The target is a Type I restriction enzyme R protein N-terminal domain-containing protein from Cytophagales.

Target sequence: MQTLNLPSYECRISQKEEGDFIFDFIRKKFILLTPEEWVRQHLVNYLHKDLGYPKGLIKIETGVTYNARMKRSDVVIYNNEGNPHILVECKAPTVKINQSTLEQAAMYNRTLKAPIILLSNGLVHYTFKLDEDGQLINLSEIPKFEHKKR

Starting minibinder sequence: DEELYRRMSPEQQAQYDEAQRIIKAIERLDDEAERNGLPGASPELQYAYMQAMFRATSLLLQAAQ

Structure prediction before any mutation:
């Protein structure tokens, strides 16, 4: 698989007749290894191991559709209040991140209402928020998980 | 996208057109560099590309409301 602009980790790979499978430590099962899944697993590992997001706040939703033509697995990070905090969109490394990919993520987020969107193909990462006027505002880095104090 | 463009004010249309011009110009430079085996866009051009994409997308989302 392609080297990503994300920390490597010891991936659990199971080779089967129908293809390679990668262990998903959030869903606790082996998932068919595709280029997009490779990105997703590495990004989720980075979010958890390096940025400190608890596993229990990271959800992987299968079958979500942005429009009538697409079904997708989305990663959503929730805050401690149970509300969406970060929408994470993963693409295969060969998919260029362009205006169309940005639009699709932002349009879907009008329903999810996460304050932060992370869009990545594993090589290039865009982190941004939508303000009240619908403006996309760049964040220079993916925020680290912050424990709230009373 | 053409229907959303028509919903924009003339000022918003001008901003959208400028953002699209920048996007297309940088994409052409990147395509030419790739074909010739040259390095990609500078960090300054990459930042300008990102800003133009964000602006164009923001205008479309505002028009879609």
């Amino acid at each position: 698989m392609q080297t990503l602009n994300l920390p490597s980790y010891e991936c659990r790979i199971s080779q089967k007749e129908e293809g390679d499978f990668i262990f998903d430590f959030i869903r606790k099962k082996f998932i068919l290894l595709t280029p997009e899944e490779w990105v997703r697993q590495h990004l989720v590992n980075y979010l958890h191991k390096d940025l400190g997001y608890p596993k229990g706040l990271i959800k992987i939703e299968t079958g979500v559709t942005y429009n009538a033509r697409m079904k997708r697995s989305d990663v959503v990070i929730y805050n401690n209040e149970g509300n969406p905090h970060i929408l994470v969109e993963c693409k295969a490394p060969t998919v260029k991140i362009n205006q169309s990919t940005l639009e699709q993520a932002a349009m879907y987020n009008r329903t999810l209402k996460a304050p932060i969107i992370l869009l990545s193909n594993g090589l290039v990462h865009y982190t941004f928020k939508l303000d009240e006027d619908g403006q996309l505002i760049n964040l220079s880095e993916i925020p680290k998980f912050e424990h709230k104090k009373r | 996208d053409e229907e959303l463009y028509r919903r924009m004010s003339p000022e918003q249309q001008a901003q959208y057109d400028e953002a699209q011009r920048i996007i297309k110009a940088i994409e052409r430079l990147d395509d030419e560099a790739e074909r010739n085996g040259l390095p990609g866009a500078s960090p300054e051009l990459q930042y300008a590309y990102m800003q133009a994409m964000f602006r164009a997308t923001s205008l479309l989302l505002q028009a879609a409301q």

All structures and binding outcomes described here are computed rather than measured, and they may be mistaken.

The first candidate changes S to F at position 58, in the binder's third helix, and is far inferior by the score. S58 rests against target Q135 and hydrogen-bonds to the backbone of target L136; with F58, the binder has no reliable placement. The ring cannot form that bond and is probably too large for the site. The starting design remains the current lead.

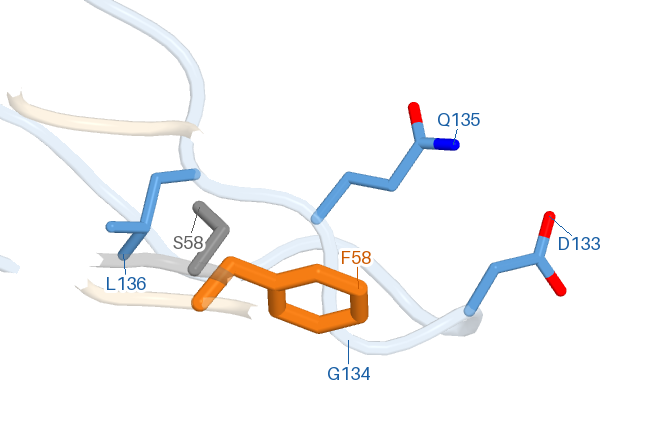
S to F at binder position 58, with the old side chain gray, the new one orange, and target D133, G134, Q135 and L136 blue. Throughout, dashed lines are the polar contacts of just the one model drawn; only those that persist from model to model count as bonds in the text.

With A to L at position 64, near the end of the same helix, the modelled interface improves. A64 only grazes target R110, whereas L64 lies against both M107 and R110 of the target. The longer side chain plausibly covers nonpolar surface on the methionine and the arginine's hydrocarbon stem. This candidate becomes the current lead.

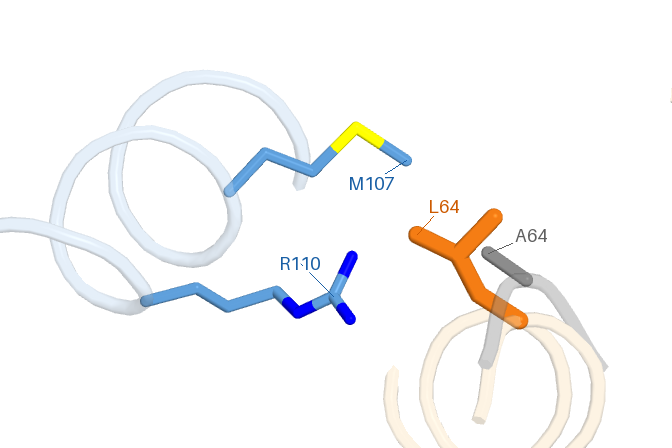
A to L at binder position 64, beside target M107 and R110.

Mutating T to L at position 57 sharply decreases predicted affinity. T57, in the third helix, nestles among target L102, E103 and L136, and the leucine variant finds no convincing binding mode. These partly hydrophobic surroundings may simply lack room for a longer side chain. The mutation is dropped.

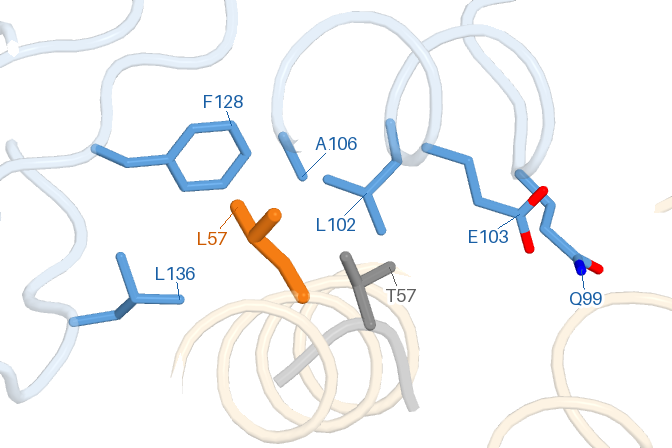
T to L at binder position 57, among target residues including L102, E103 and L136.

Q to E at position 20, in the second helix, leaves the modelled interaction about as strong as before. Both side chains hydrogen-bond to target Q99, whose amide can donate to either, so the added charge appears to matter little. The current lead keeps Q20.

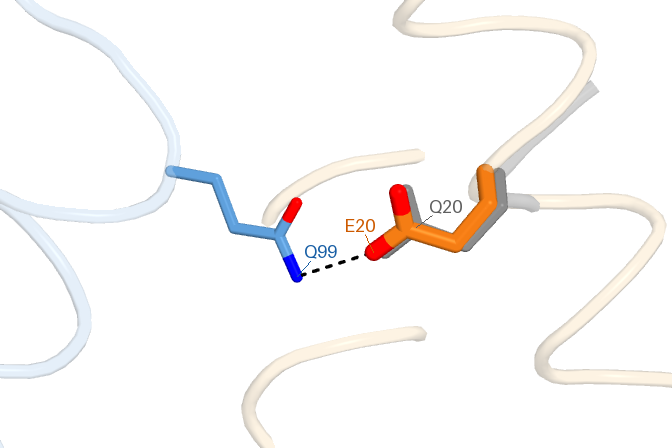
Q to E at binder position 20, beside target Q99.

On changing M to Y at position 50, the modelled interface deteriorates greatly. M50, in the third helix, touches target Y126 and N138. The new tyrosine contacts and hydrogen-bonds to Y126 but gives up N138. Binder M53 also loses target Y126, while binder L61 gains target R110. The rigid ring may disturb more packing than its hydrogen bond repays, and M50 stays.

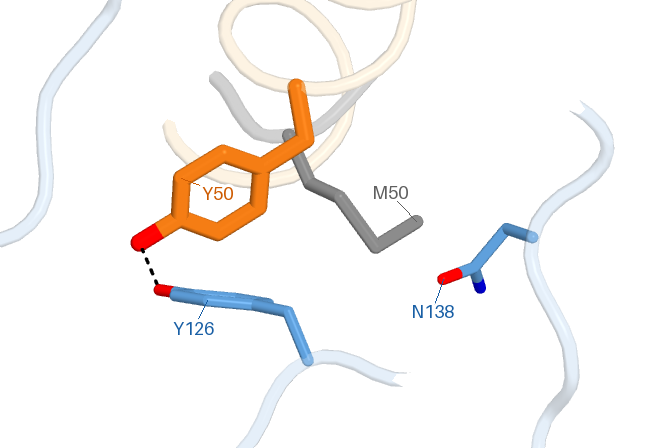
M to Y at binder position 50, with target Y126 and N138.

I to H at position 23 is disfavored by the calculation. From the second helix, I23 just brushes target Q99; histidine presses against that residue and hydrogen-bonds to its backbone. Meanwhile, binder L61 loses contact with target M107. That loss, or the cost of stripping water from histidine, could outweigh the local gain. I23 is retained.

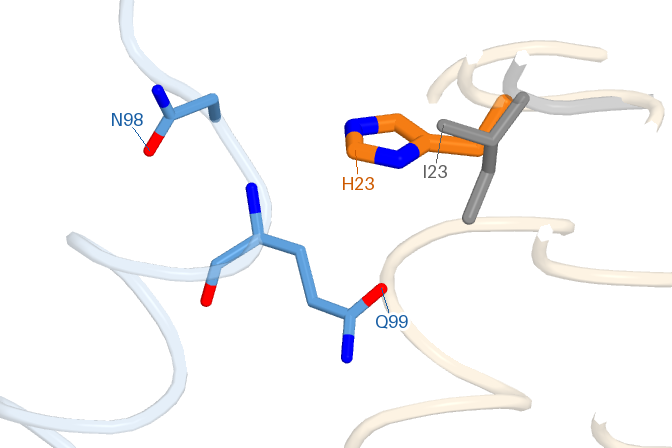
I to H at binder position 23, near target N98 and Q99.

The candidate carrying L to K at position 61 is far inferior by the score. L61, in the third helix, leans on target M107, and the lysine variant yields no trustworthy complex. A likely cause is the placement of a charge where hydrophobic surfaces meet. The current lead stands.

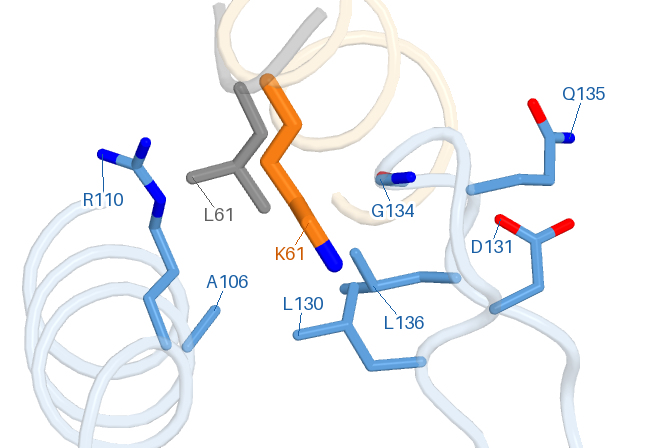
L to K at binder position 61, overlaid on the earlier design's pose, with target residues including A106, R110, L130 and L136.

After a mutation of E to I at position 27, the modelled interaction gets weaker. E27, in the second helix, makes only marginal contact with target N98, and isoleucine makes no lasting contact. The contacts do not explain the decline, although exposing a hydrophobic group to water may contribute. E27 is kept.

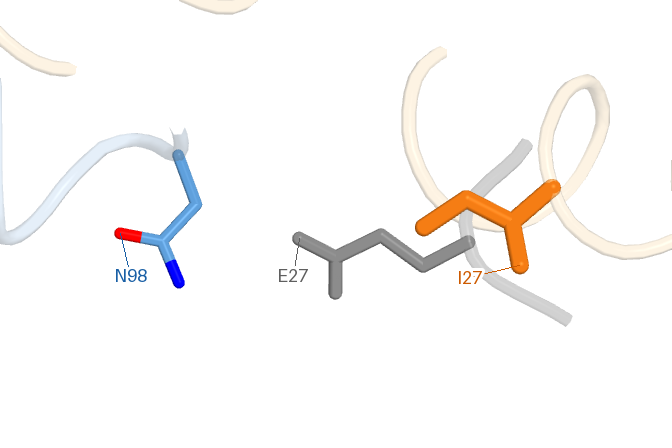
E to I at binder position 27, near target N98.

D to K at position 31 leaves predicted affinity essentially unchanged. D31, farther along the second helix, forms a salt bridge with target K96, while lysine has no persistent partner. This bridge seems to contribute little, as is common for ion pairs open to water. The mutation is not carried forward.

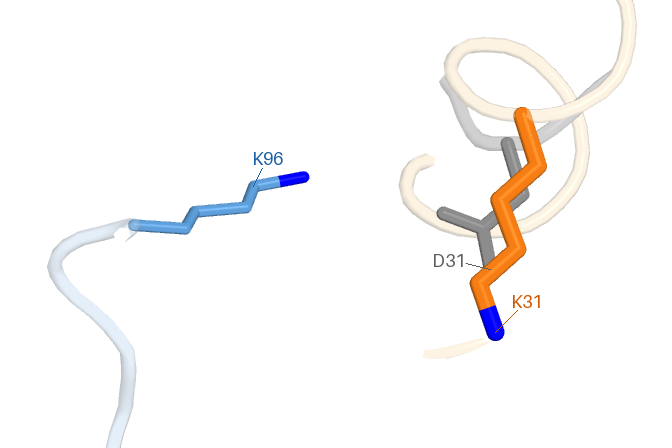
D to K at binder position 31, with target K96.

M to Y at position 53 is strongly disfavored by the calculation. M53 extends from the third helix to target N98, Q99 and Y126, but with tyrosine the binder cannot be placed with confidence. Flexible methionine probably follows a contour that a broad, flat ring cannot. M53 remains.

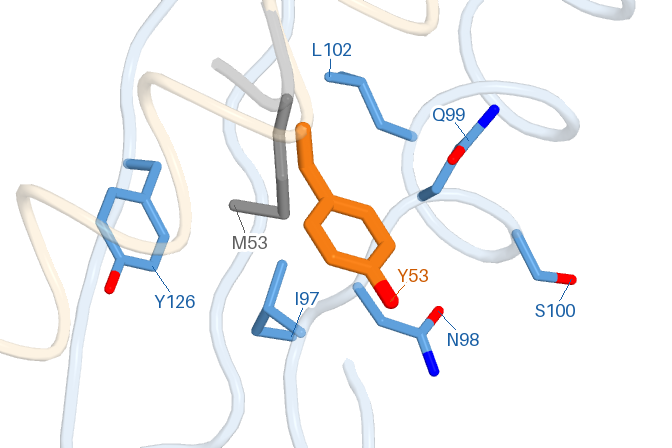
M to Y at binder position 53, amid target residues including N98, Q99, L102 and Y126.

With S to Q at position 58, the modelled interaction gets much weaker. Glutamine hydrogen-bonds to target Q135 but loses serine's snug contact there and its bond to the backbone of target L136. Taken with the phenylalanine result, this suggests a site suited to a small polar group close to the target's main chain. S58 is retained.

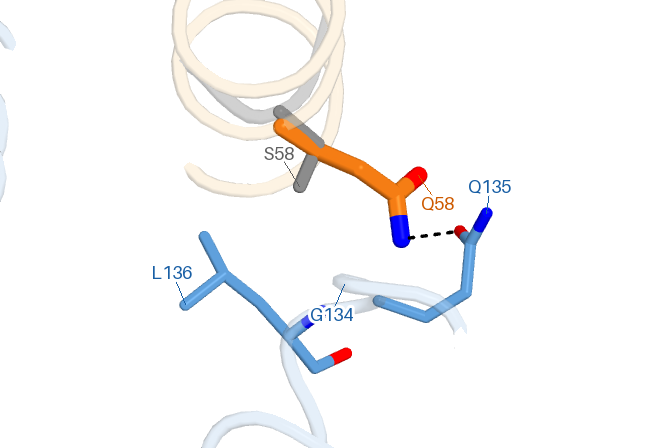
S to Q at binder position 58, beside target G134, Q135 and L136.

Changing L to K at position 60 increases predicted affinity. L60, in the third helix, lies along target E103. Lysine preserves that contact and adds a salt bridge to the same residue. Its hydrocarbon stem apparently stands in for leucine while its charged tip complements the carboxylate. K60 joins L64 in the current lead.

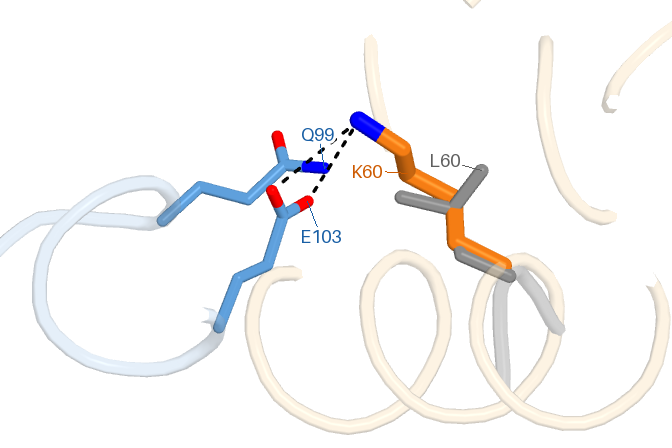
L to K at binder position 60, with target Q99 and E103.

M to Y at position 53, now alongside K60, is far inferior by the score. Methionine again touches target N98, Q99 and Y126, and the tyrosine variant again lacks a dependable binding mode. The added salt bridge evidently cannot offset the presumed mismatch in shape, so the current lead stands.

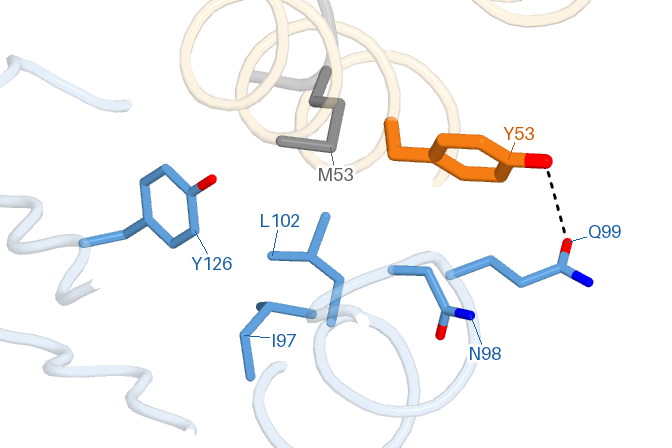
M to Y at binder position 53, with target I97, N98, Q99, L102 and Y126.

A candidate with T to V at position 57 is superior by the score. Valine keeps threonine's contacts with target L102, E103 and L136, and a salt bridge appears between binder D30 and target K96. Exchanging a hydroxyl for a methyl plausibly suits the target's leucines while preserving a compact, branched shape, which the earlier leucine mutation does not. V57 enters the current lead.

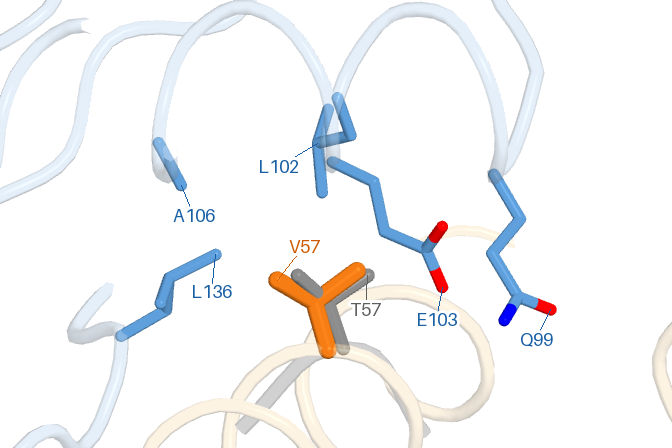
T to V at binder position 57, among target residues including L102, E103 and L136.

Under Q to I at position 62, the modelled interface is about as good as before. Q62, in the third helix, hydrogen-bonds to the backbone of target D133, which isoleucine scarcely reaches. Binder D30 also loses its bridge to target K96, and binder V57 its contact with target L102. None of these interactions appears decisive here. The current lead keeps Q62.

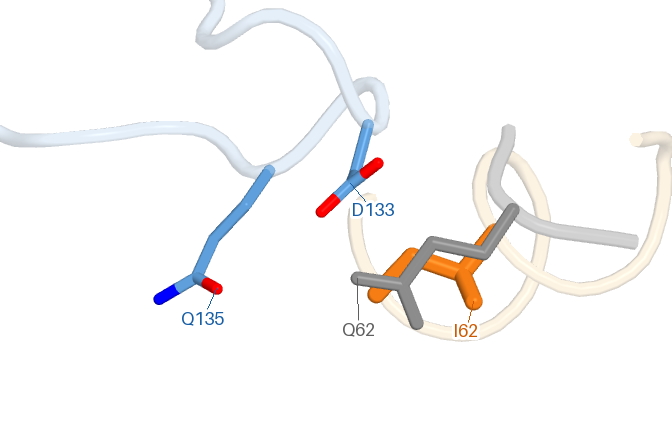
Q to I at binder position 62, near target D133 and Q135.

Y to N at position 16 is neither favored nor disfavored by the calculation. Y16, in the second helix, hydrogen-bonds to target Q99, while the shorter asparagine holds no stable contact. Target L102 exchanges binder V57 for M53, and binder L61 gains target L130. Either the bond is worth little or these shifts compensate. Y16 stays.

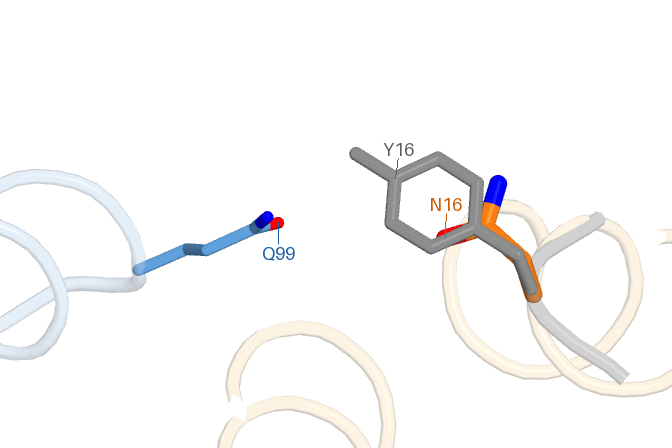
Y to N at binder position 16, with target Q99.

Mutating M to R at position 50 holds predicted affinity about level. Like methionine, arginine lies against target Y126 and N138. Binder F54 gains target Y126, and target L102 again trades binder V57 for M53. Given the tyrosine result, a long, flexible chain seems more important here than neutrality. The mutation is not adopted.

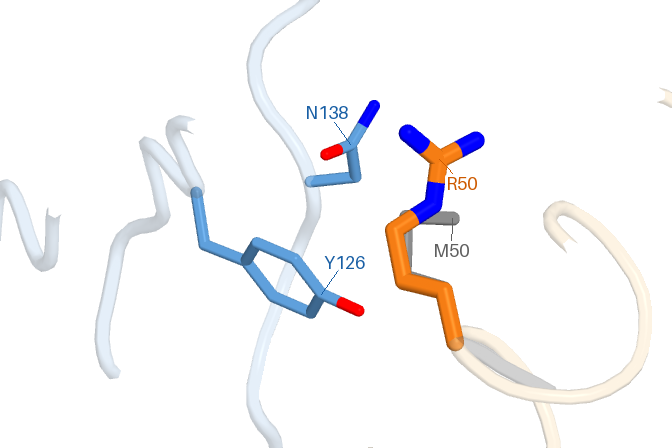
M to R at binder position 50, beside target Y126 and N138.

The best design of the series combines T to V at position 57, L to K at position 60 and A to L at position 64. It is far superior to the start by the score, and its interface is predicted with confidence.

Final sequence: DEELYRRMSPEQQAQYDEAQRIIKAIERLDDEAERNGLPGASPELQYAYMQAMFRAVSLKLQALQ

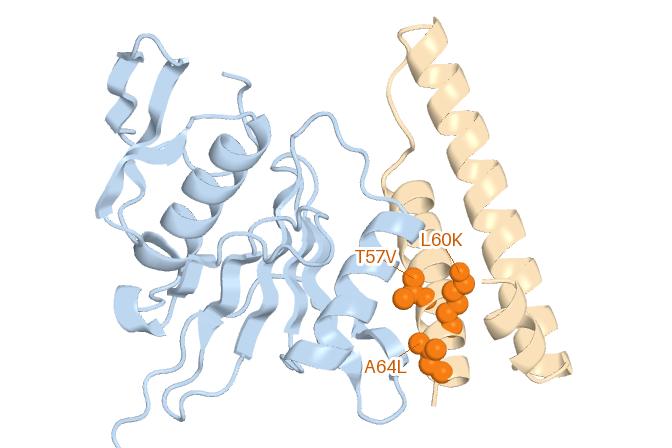
The whole final complex, with the target pale blue, the binder pale orange and the side chains that differ from the start as orange spheres.

The predictions favor a binder whose third helix carries the interface with closely fitted side chains. At its center, they prefer compact, nonpolar V57 against target L102, E103 and L136. Binder F54 contacts target L102, F128, L136 and N138, although no candidate tests it. Flexible chains suit the surface around target Y126: methionine or arginine at binder position 50, and methionine at 53. Position 58 favors a small hydrogen-bonding serine against the backbone of target L136, and position 60 a lysine paired with target E103. Leucines at 61 and 64 cover target M107, with L64 also reaching target R110.

The second helix adds polar contacts to target Q99 and K96, and the mutations tried at binder positions 16, 20 and 31 make little predicted difference. The calculation argues against histidine at 23 and isoleucine at 27. It argues much more strongly against tyrosine at 50 or 53, leucine at 57, the larger phenylalanine or glutamine at 58, and lysine at 61.